# Side-chain replacements in a minibinder against a bacterial ferritin-like protein

The target is a bacterial ferritin-like domain-containing protein, or possibly one domain of it: MKSMEDLFLHGLQDIYMAEKRILQNLPKMAKKVQTSELKQALERHQTETQQQVQRLEEVFKMIGQKPKGIECKAIDGIIGEAQDMMQEIEDEDVRDAAILADAQAVEHYEITRYGTLTAWAKELGHDDAAALLHQTLEEEKRTDEMLSKMAKQKVNKAAA

The starting design is a minibinder of 71 residues: QRATKAERKAAREEAKGLSEDEIKRLAKLAGVDDVQLILAIVAVFQVFDDDVDEELEEEVAQFMFKVRRAQ

Structure prediction before any mutation:
């Protein structure tokens, strides 16, 4: 990598693969969740994530690049821990709390990455791309806020 | 009974060729309650060409087995 353009492209390719890995993990989480509100939230986020993958493909087009993913070790680590907890926790209420926490870890990774990518896009003069990246950032923030509320009001209380 | 590797791949390819409406019709025919899970997994198949988790492929293979039994 030689330039900020190279770093931005690398970051897009990283989060593109991360979104695809998240998309694959969401149905596994939803299948294991007992709390109907959490299950529905994960299913709704599945649809949002599909749209976010398509939005990233639009961003690649705006900068004249083919959509292409590279290995995202960070998301693979977060998802791997989530899958381990889903297998290891026998109590359904405790497992729901763990799944919710793992979903929030994913959301905060995405918030970090989309925040950075939005800022880089603006600095590089990719204003149309920055607008799309910002839209996803706000969607992830909203999802995280909703999950925090659900944890506090229902899921963690049921597990305690 | 788990599907074989060949059965999982065949089920994935067959499911990718189905529309959402066709999947919903087949789920109703086969008495499958969680059609949202199947739709979500097929959406994953549209995004990934390979390296799809075996657990997701197994779900669709079991769905397709139920569909064939109902037909």
């Amino acid at each position: 990598m030689k330039s900020m353009e190279d770093l931005f492209l690398h970051g897009l390719q990283d989060i593109y693969m991360a979104e695809k890995r998240i998309l694959q993990n969401l149905p596994k989480m939803a299948k294991k969740v007992q709390t109907s509100e959490l299950k529905q939230a994960l299913e709704r986020h599945q649809t949002e994530t599909q749209q976010q993958v398509q939005r990233l493909e639009e961003v690649f087009k705006m900068i004249g690049q083919k959509p292409k993913g590279i290995e995202c070790k960070a998301i693979d680590g977060i998802i791997g821990e989530a899958q381990d907890m889903m297998q290891e926790i026998e109590d359904e209420d405790v497992r729901d709390a763990a799944i919710l926490a793992d979903a929030q870890a994913v959301e905060h990774y995405e918030i970090t990455r989309y925040g950075t990518l939005t800022a880089w896009a603006k600095e590089l003069g990719h204003d149309d791309a920055a607008a799309l990246l910002h839209q996803t950032l706000e969607e992830e923030k909203r999802t995280d806020e909703m999950l925090s509320k659900m944890a506090k009001q229902k899921v963690n209380k049921a597990a305690a | 009974q788990r599907a074989t590797k060949a059965e999982r791949k065949a089920a994935r390819e067959e499911a990718k060729g189905l529309s959402e409406d066709e999947i919903k019709r087949l789920a109703k025919l086969a008495g499958v309650d969680d059609v949202q899970l199947i739709l979500a997994i097929v959406a994953v198949f549209q995004v990934f060409d390979d390296d799809v988790d075996e657990e997701l492929e197994e779900e669709v293979a079991q769905f397709m087995f139920k569909v064939r039994r109902a037909q």

The site lies on the target's helices. It mixes nonpolar residues (Met17, Leu23, Pro27, Val53) with lysines (Lys20, Lys28, Lys31), glutamines (Gln24, Gln46, Gln50, Gln54) and the acidic Glu43. The binder meets it mainly with helix 3, helix 4 and the loop between them.

All structures and outcomes here are model predictions, so experiments might show different effects on binding. Each trial makes one replacement in the reference, the best design up to that point.

## 1. What does D51E do in the binder's loop?

Predicted affinity stays about the same. Asp51 only grazes the target's Gln24, and the longer glutamate finds no steady partner. The charge is preserved and little contact is at stake, which may explain the indifference. The starting design remains the reference.

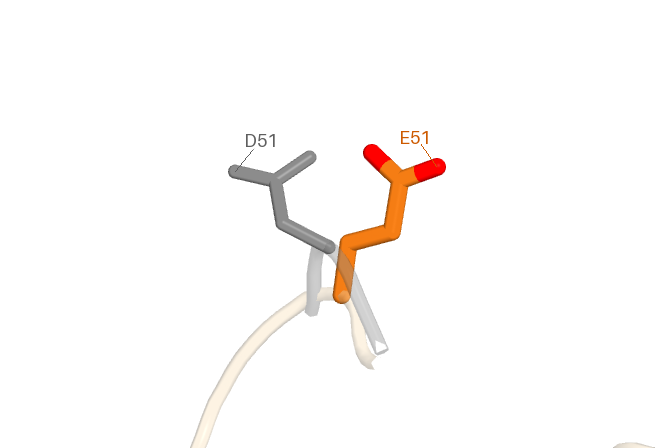
D51E, with no target residue near enough to draw, in the colours of all close-ups: old side chain gray, new one orange, target residues blue. The close-ups each come from a single predicted structure, whose polar contacts are dashed; the description keeps to bonds found in a majority of the models.

## 2. How does V47A in helix 3 compare?

The modelled interface is essentially as good as before. Val47 rests against the target's Lys20 and Leu23, which alanine hardly reaches. Meanwhile, the binder's Gln36 gains contact with the target's Glu43, perhaps offsetting the loss. Valine stays.

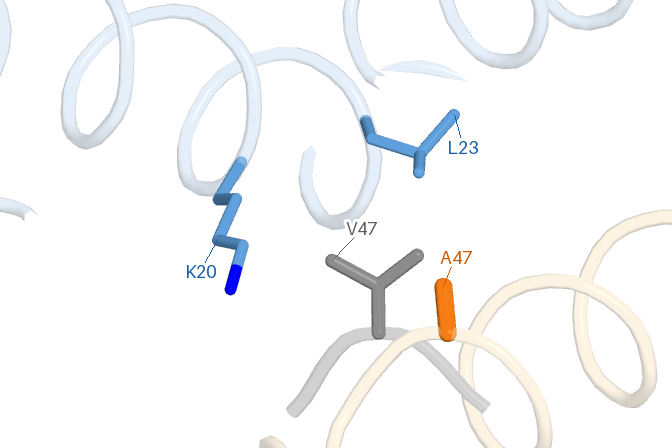
V47A beside the target's Lys20 and Leu23.

## 3. What comes of L37F in helix 3?

Predicted affinity rises. Like leucine, phenylalanine lies against the target's Pro27 and Lys31, and its flat ring may better cover the proline and the lysine's hydrocarbon stem.

The surroundings shift too. The binder's Asp34 trades an unfavorable approach to the target's Glu43 for a salt bridge with Lys31. The binder's Ala40 now leans on Pro27 instead of Gln46, while its Ala43 eases away from Gln50. These shifts may contribute, and L37F enters the reference.

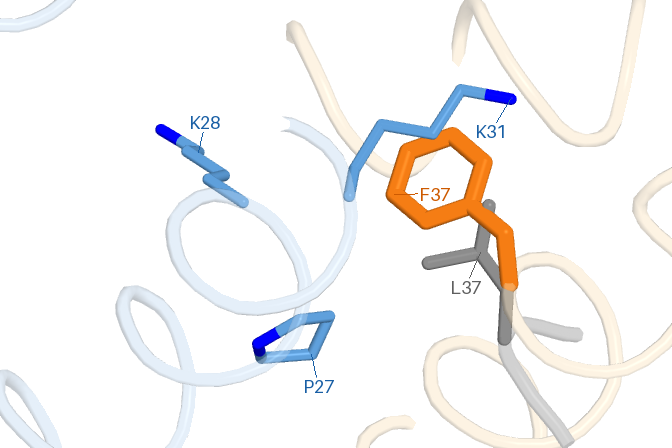
L37F with the target's Pro27, Lys28 and Lys31.

## 4. What is the effect of D53N in the loop?

The modelled interface deteriorates sharply, and the binder can no longer be placed with confidence. Asp53 lies against the target's Gln24, shares a backbone hydrogen bond with it, and forms a salt bridge with Lys28. Asparagine is similar in size but neutral, so the missing charge is the likely cause, though the uncertain structure cannot confirm it. Aspartate is retained.

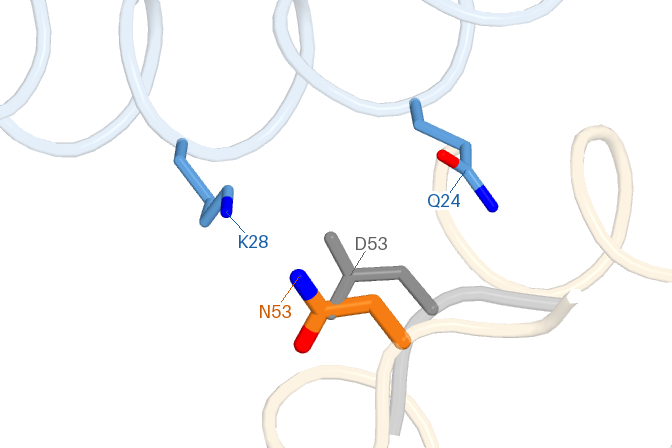
D53N near the target's Gln24 and Lys28.

## 5. How does F37W fare in helix 3?

This design is expected to be a much weaker binder. Tryptophan keeps phenylalanine's contacts with the target's Pro27 and Lys31 and also reaches Lys28. Those contacts do not explain the drop, but the double ring may be too bulky to sit comfortably. The reference keeps Phe37.

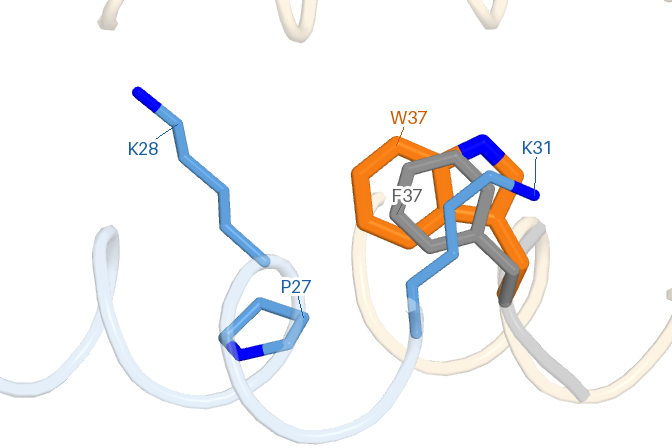
F37W against the target's Pro27, Lys28 and Lys31.

## 6. What happens with D53E in the loop?

The two designs are about level by the score. Glutamate reproduces aspartate's contact and backbone hydrogen bond with the target's Gln24, as well as the salt bridge with Lys28. Set beside D53N, this suggests that negative charge matters more here than exact length. The reference is unchanged.

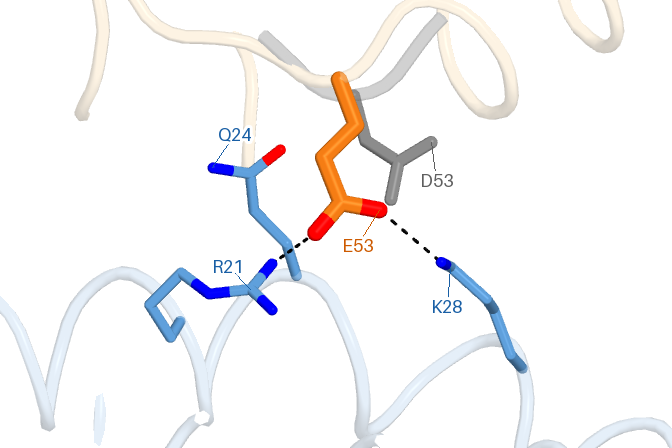
D53E with the target's Arg21, Gln24 and Lys28.

## 7. What does F48Y do at the end of helix 3?

It is expected to hurt. Phe48, just inside the loop, touches the target's Lys20, Leu23 and Gln24, whereas tyrosine holds only Lys20. The added hydroxyl may make an already large ring harder to accommodate. The replacement is dropped.

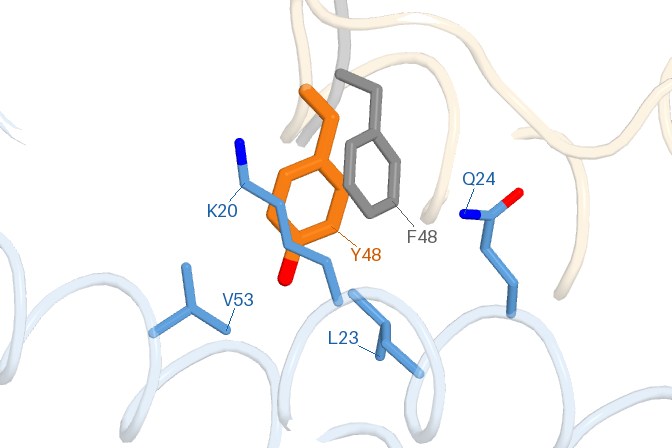
F48Y among the target's Lys20, Leu23, Gln24 and Val53.

## 8. How does A43V in helix 3 turn out?

Predicted affinity falls. The binder's Ala43 only brushes the target's Gln46 and Gln50, while valine settles against Gln50. The binder's Val47 and Asp53 also gain contact with the target's Lys20 and Lys28, respectively. Added contact does not account for a decline, but a branched, nonpolar group may suit these polar glutamines poorly. Alanine stays.

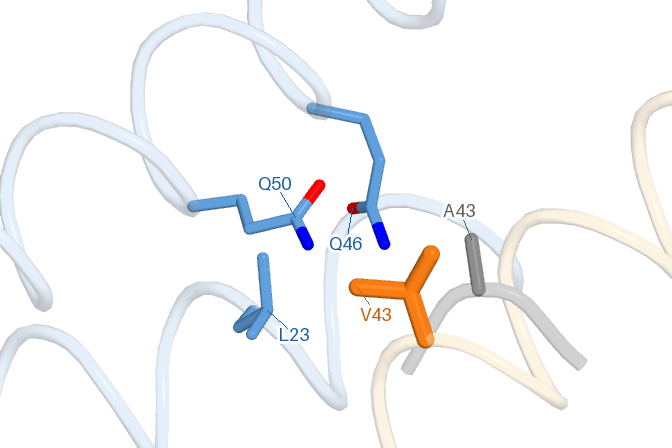
A43V facing the target's Leu23, Gln46 and Gln50.

## 9. What follows from A40S in helix 3?

The modelled interface improves. Serine keeps alanine's contact with the target's Pro27 and the backbone hydrogen bond with Gln46. Elsewhere, the binder's Gln36 meets the target's Glu43, and its Val47 reaches the target's Val53. With the local contacts unchanged, the gain may come from a subtle reseating of the helix, or from a small polar group suiting the neighboring glutamine. The reference now carries L37F and A40S.

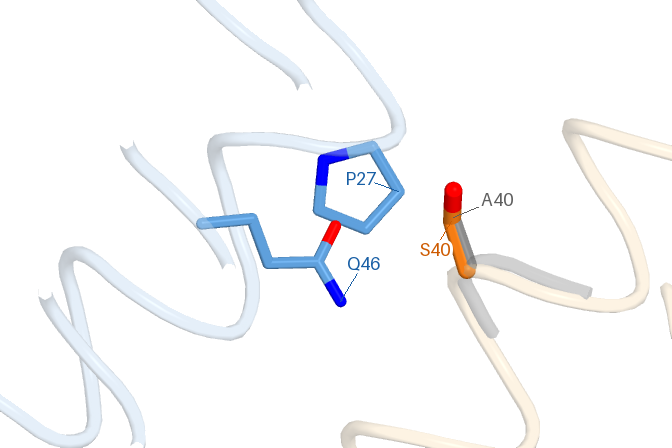
A40S beside the target's Pro27 and Gln46.

## 10. What does F48Y do with Ser40 present?

Predicted affinity falls steeply. Of phenylalanine's partners on the target, tyrosine retains Lys20 and Gln24 but not Leu23. The binder's Asp51 also loses a backbone hydrogen bond that it makes with Gln24 in the current reference, hinting that the larger side chain disturbs the loop. Tyrosine is again set aside.

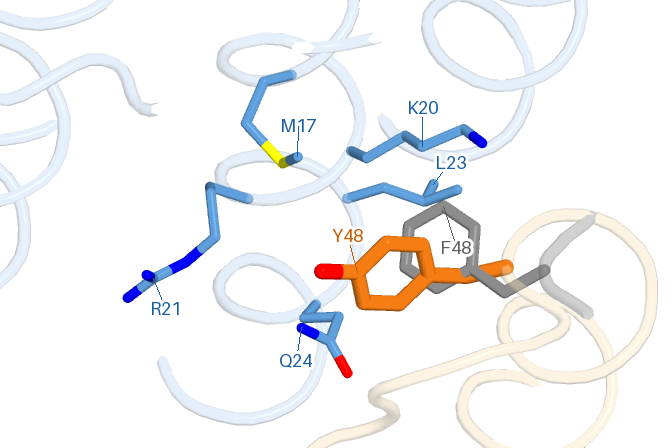
F48Y with the target's Met17, Lys20, Arg21, Leu23 and Gln24.

## 11. How does E55G in helix 4 compare?

It is inferior by the score. Glu55 lies along the target's Lys28 and forms a salt bridge with it, while glycine makes no lasting contact. The backbone hydrogen bond between the binder's Asp51 and the target's Gln24 disappears too. The lost charge pair probably matters, and glycine's flexibility may also loosen the helix. Glu55 remains.

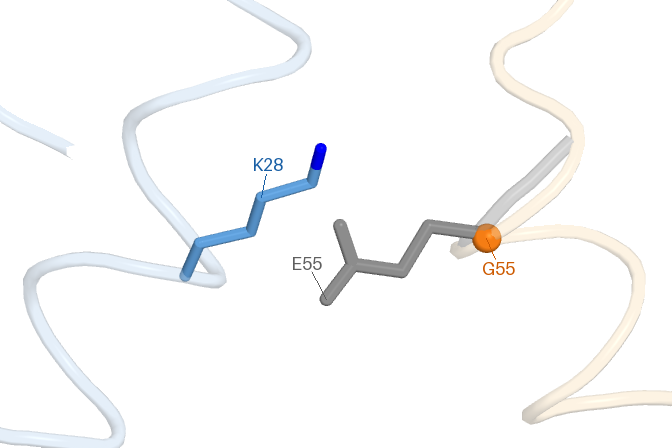
E55G opposite the target's Lys28.

## 12. What is the result of F48W in the loop?

A weaker binder is expected. Tryptophan keeps phenylalanine's contacts with the target's Lys20 and Gln24 and exchanges Leu23 for Arg21. The binder's Ser40 gains a hydrogen bond to Gln46, and its Val47 touches Lys20. However, its Asp51 loses the backbone bond to Gln24, and its Glu55 no longer lies along Lys28. As with tyrosine, extra bulk seems to unsettle the loop, and the replacement is not kept.

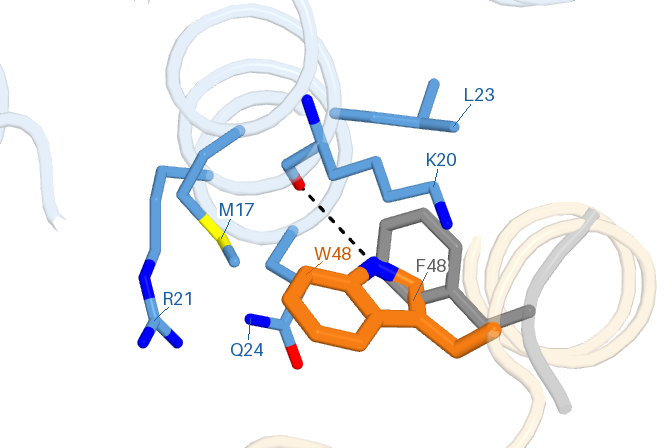
F48W among the target's Met17, Lys20, Arg21, Leu23 and Gln24.

## 13. What does Q36M do in helix 3?

The modelled interface deteriorates. Gln36 rests against the target's Glu43, which methionine scarcely reaches, and the binder's Glu55 loses its close fit along the target's Lys28. A polar amide is plausibly a better neighbor for an acid than a nonpolar chain is. Glutamine stays.

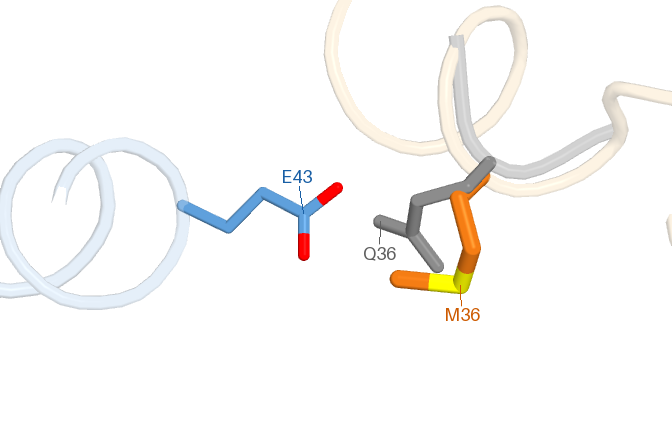
Q36M next to the target's Glu43.

## 14. How does A43L fare in helix 3?

This replacement is expected to hurt. Leucine presses against the target's Gln46 and Gln50, which alanine only skims, and the binder's Ser40 gains a hydrogen bond to Gln46. Farther along, the binder's Val47 loses the target's Val53, and its Asp53 fits less closely against Gln24. Together with A43V, this suggests that larger nonpolar groups here disturb how the helix sits. Ala43 is retained.

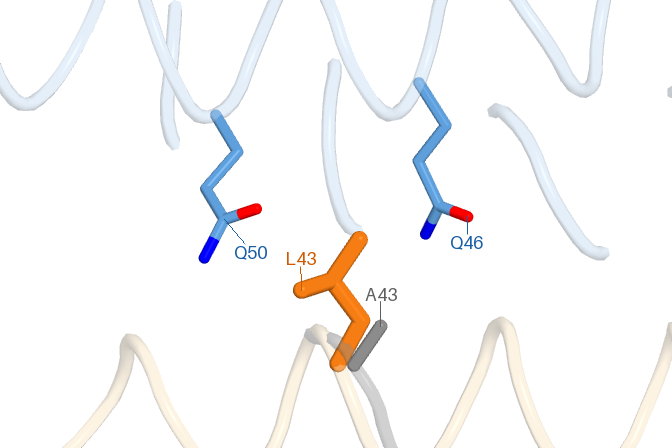
A43L facing the target's Gln46 and Gln50.

## 15. What comes of L56F in helix 4?

Predicted affinity falls. Phenylalanine adds the target's Pro27 to leucine's partners, Gln24 and Lys28. The binder's Ser40 gains a hydrogen bond to Gln46, and its Val47 moves from the target's Val53 to Lys20. But the binder's Asp53 and Glu55 lose their snug fit against Gln24 and Lys28, respectively, so the ring may be crowding these acidic neighbors. Leucine stays.

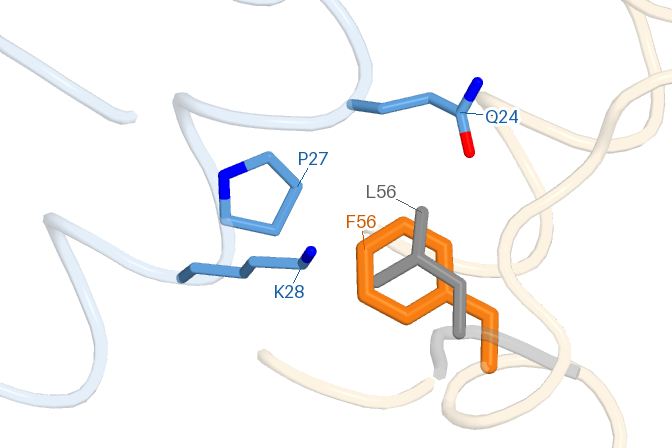
L56F with the target's Gln24, Pro27 and Lys28.

## 16. What is the effect of F48V in the loop?

Predicted affinity rises markedly. Valine keeps phenylalanine's contacts with the target's Lys20 and Gln24 and gives up Leu23, so contacts alone do not explain the gain. Tyrosine and tryptophan also give up Leu23, which points to size as the difference: a compact side chain may let the loop settle without strain. F48V joins the reference.

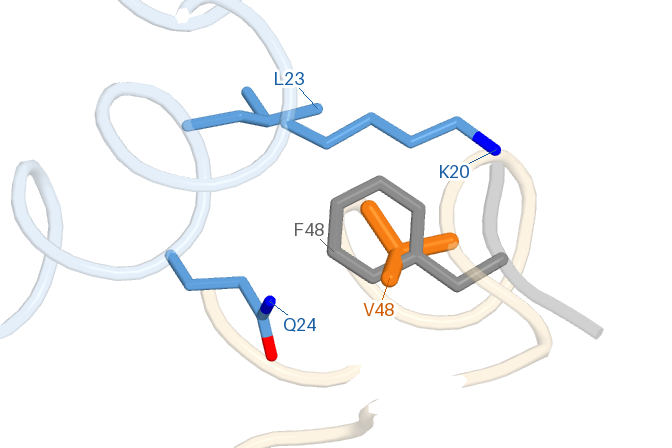
F48V beside the target's Lys20, Leu23 and Gln24.

## What does this target want from a binder?

The best design overall combines L37F, A40S and F48V. Its modelled interface is confident, and it is expected to be a much stronger binder than the starting design: QRATKAERKAAREEAKGLSEDEIKRLAKLAGVDDVQFILSIVAVFQVVDDDVDEELEEEVAQFMFKVRRAQ

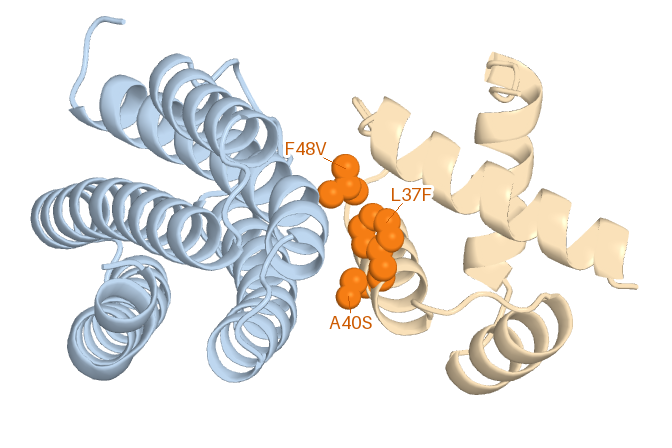
The final complex, with the target pale blue, the binder pale orange and the side chains that differ from the start as orange spheres.

The predictions favor a nonpolar core with carefully sized side chains. The binder's Phe37 covers the target's Pro27 and Lys31, and its Val44, never varied here, spans Leu23, Gln24 and Pro27. Binder position 48 does best with compact valine against Lys20 and Gln24, and position 56 prefers leucine against Gln24 and Lys28. The binder's Val47 meets the target's Leu23, Gln50 and Val53, although alanine scores similarly in an earlier design.

Around that core, the predictions favor acids facing the target's lysines: aspartate or glutamate at binder position 53 and glutamate at 55 for Lys28, with Asp34 pairing with Lys31. Near the target's Glu43, Gln46 and Gln50, they favor the binder's polar Gln36 and its small Ser40 and Ala43.

They weigh against removing the charge at binder positions 53 or 55, and against methionine at 36, tryptophan at 37, valine or leucine at 43, and aromatic rings at 48 or 56. On this surface, a larger side chain often touches more of the target while predicted affinity falls.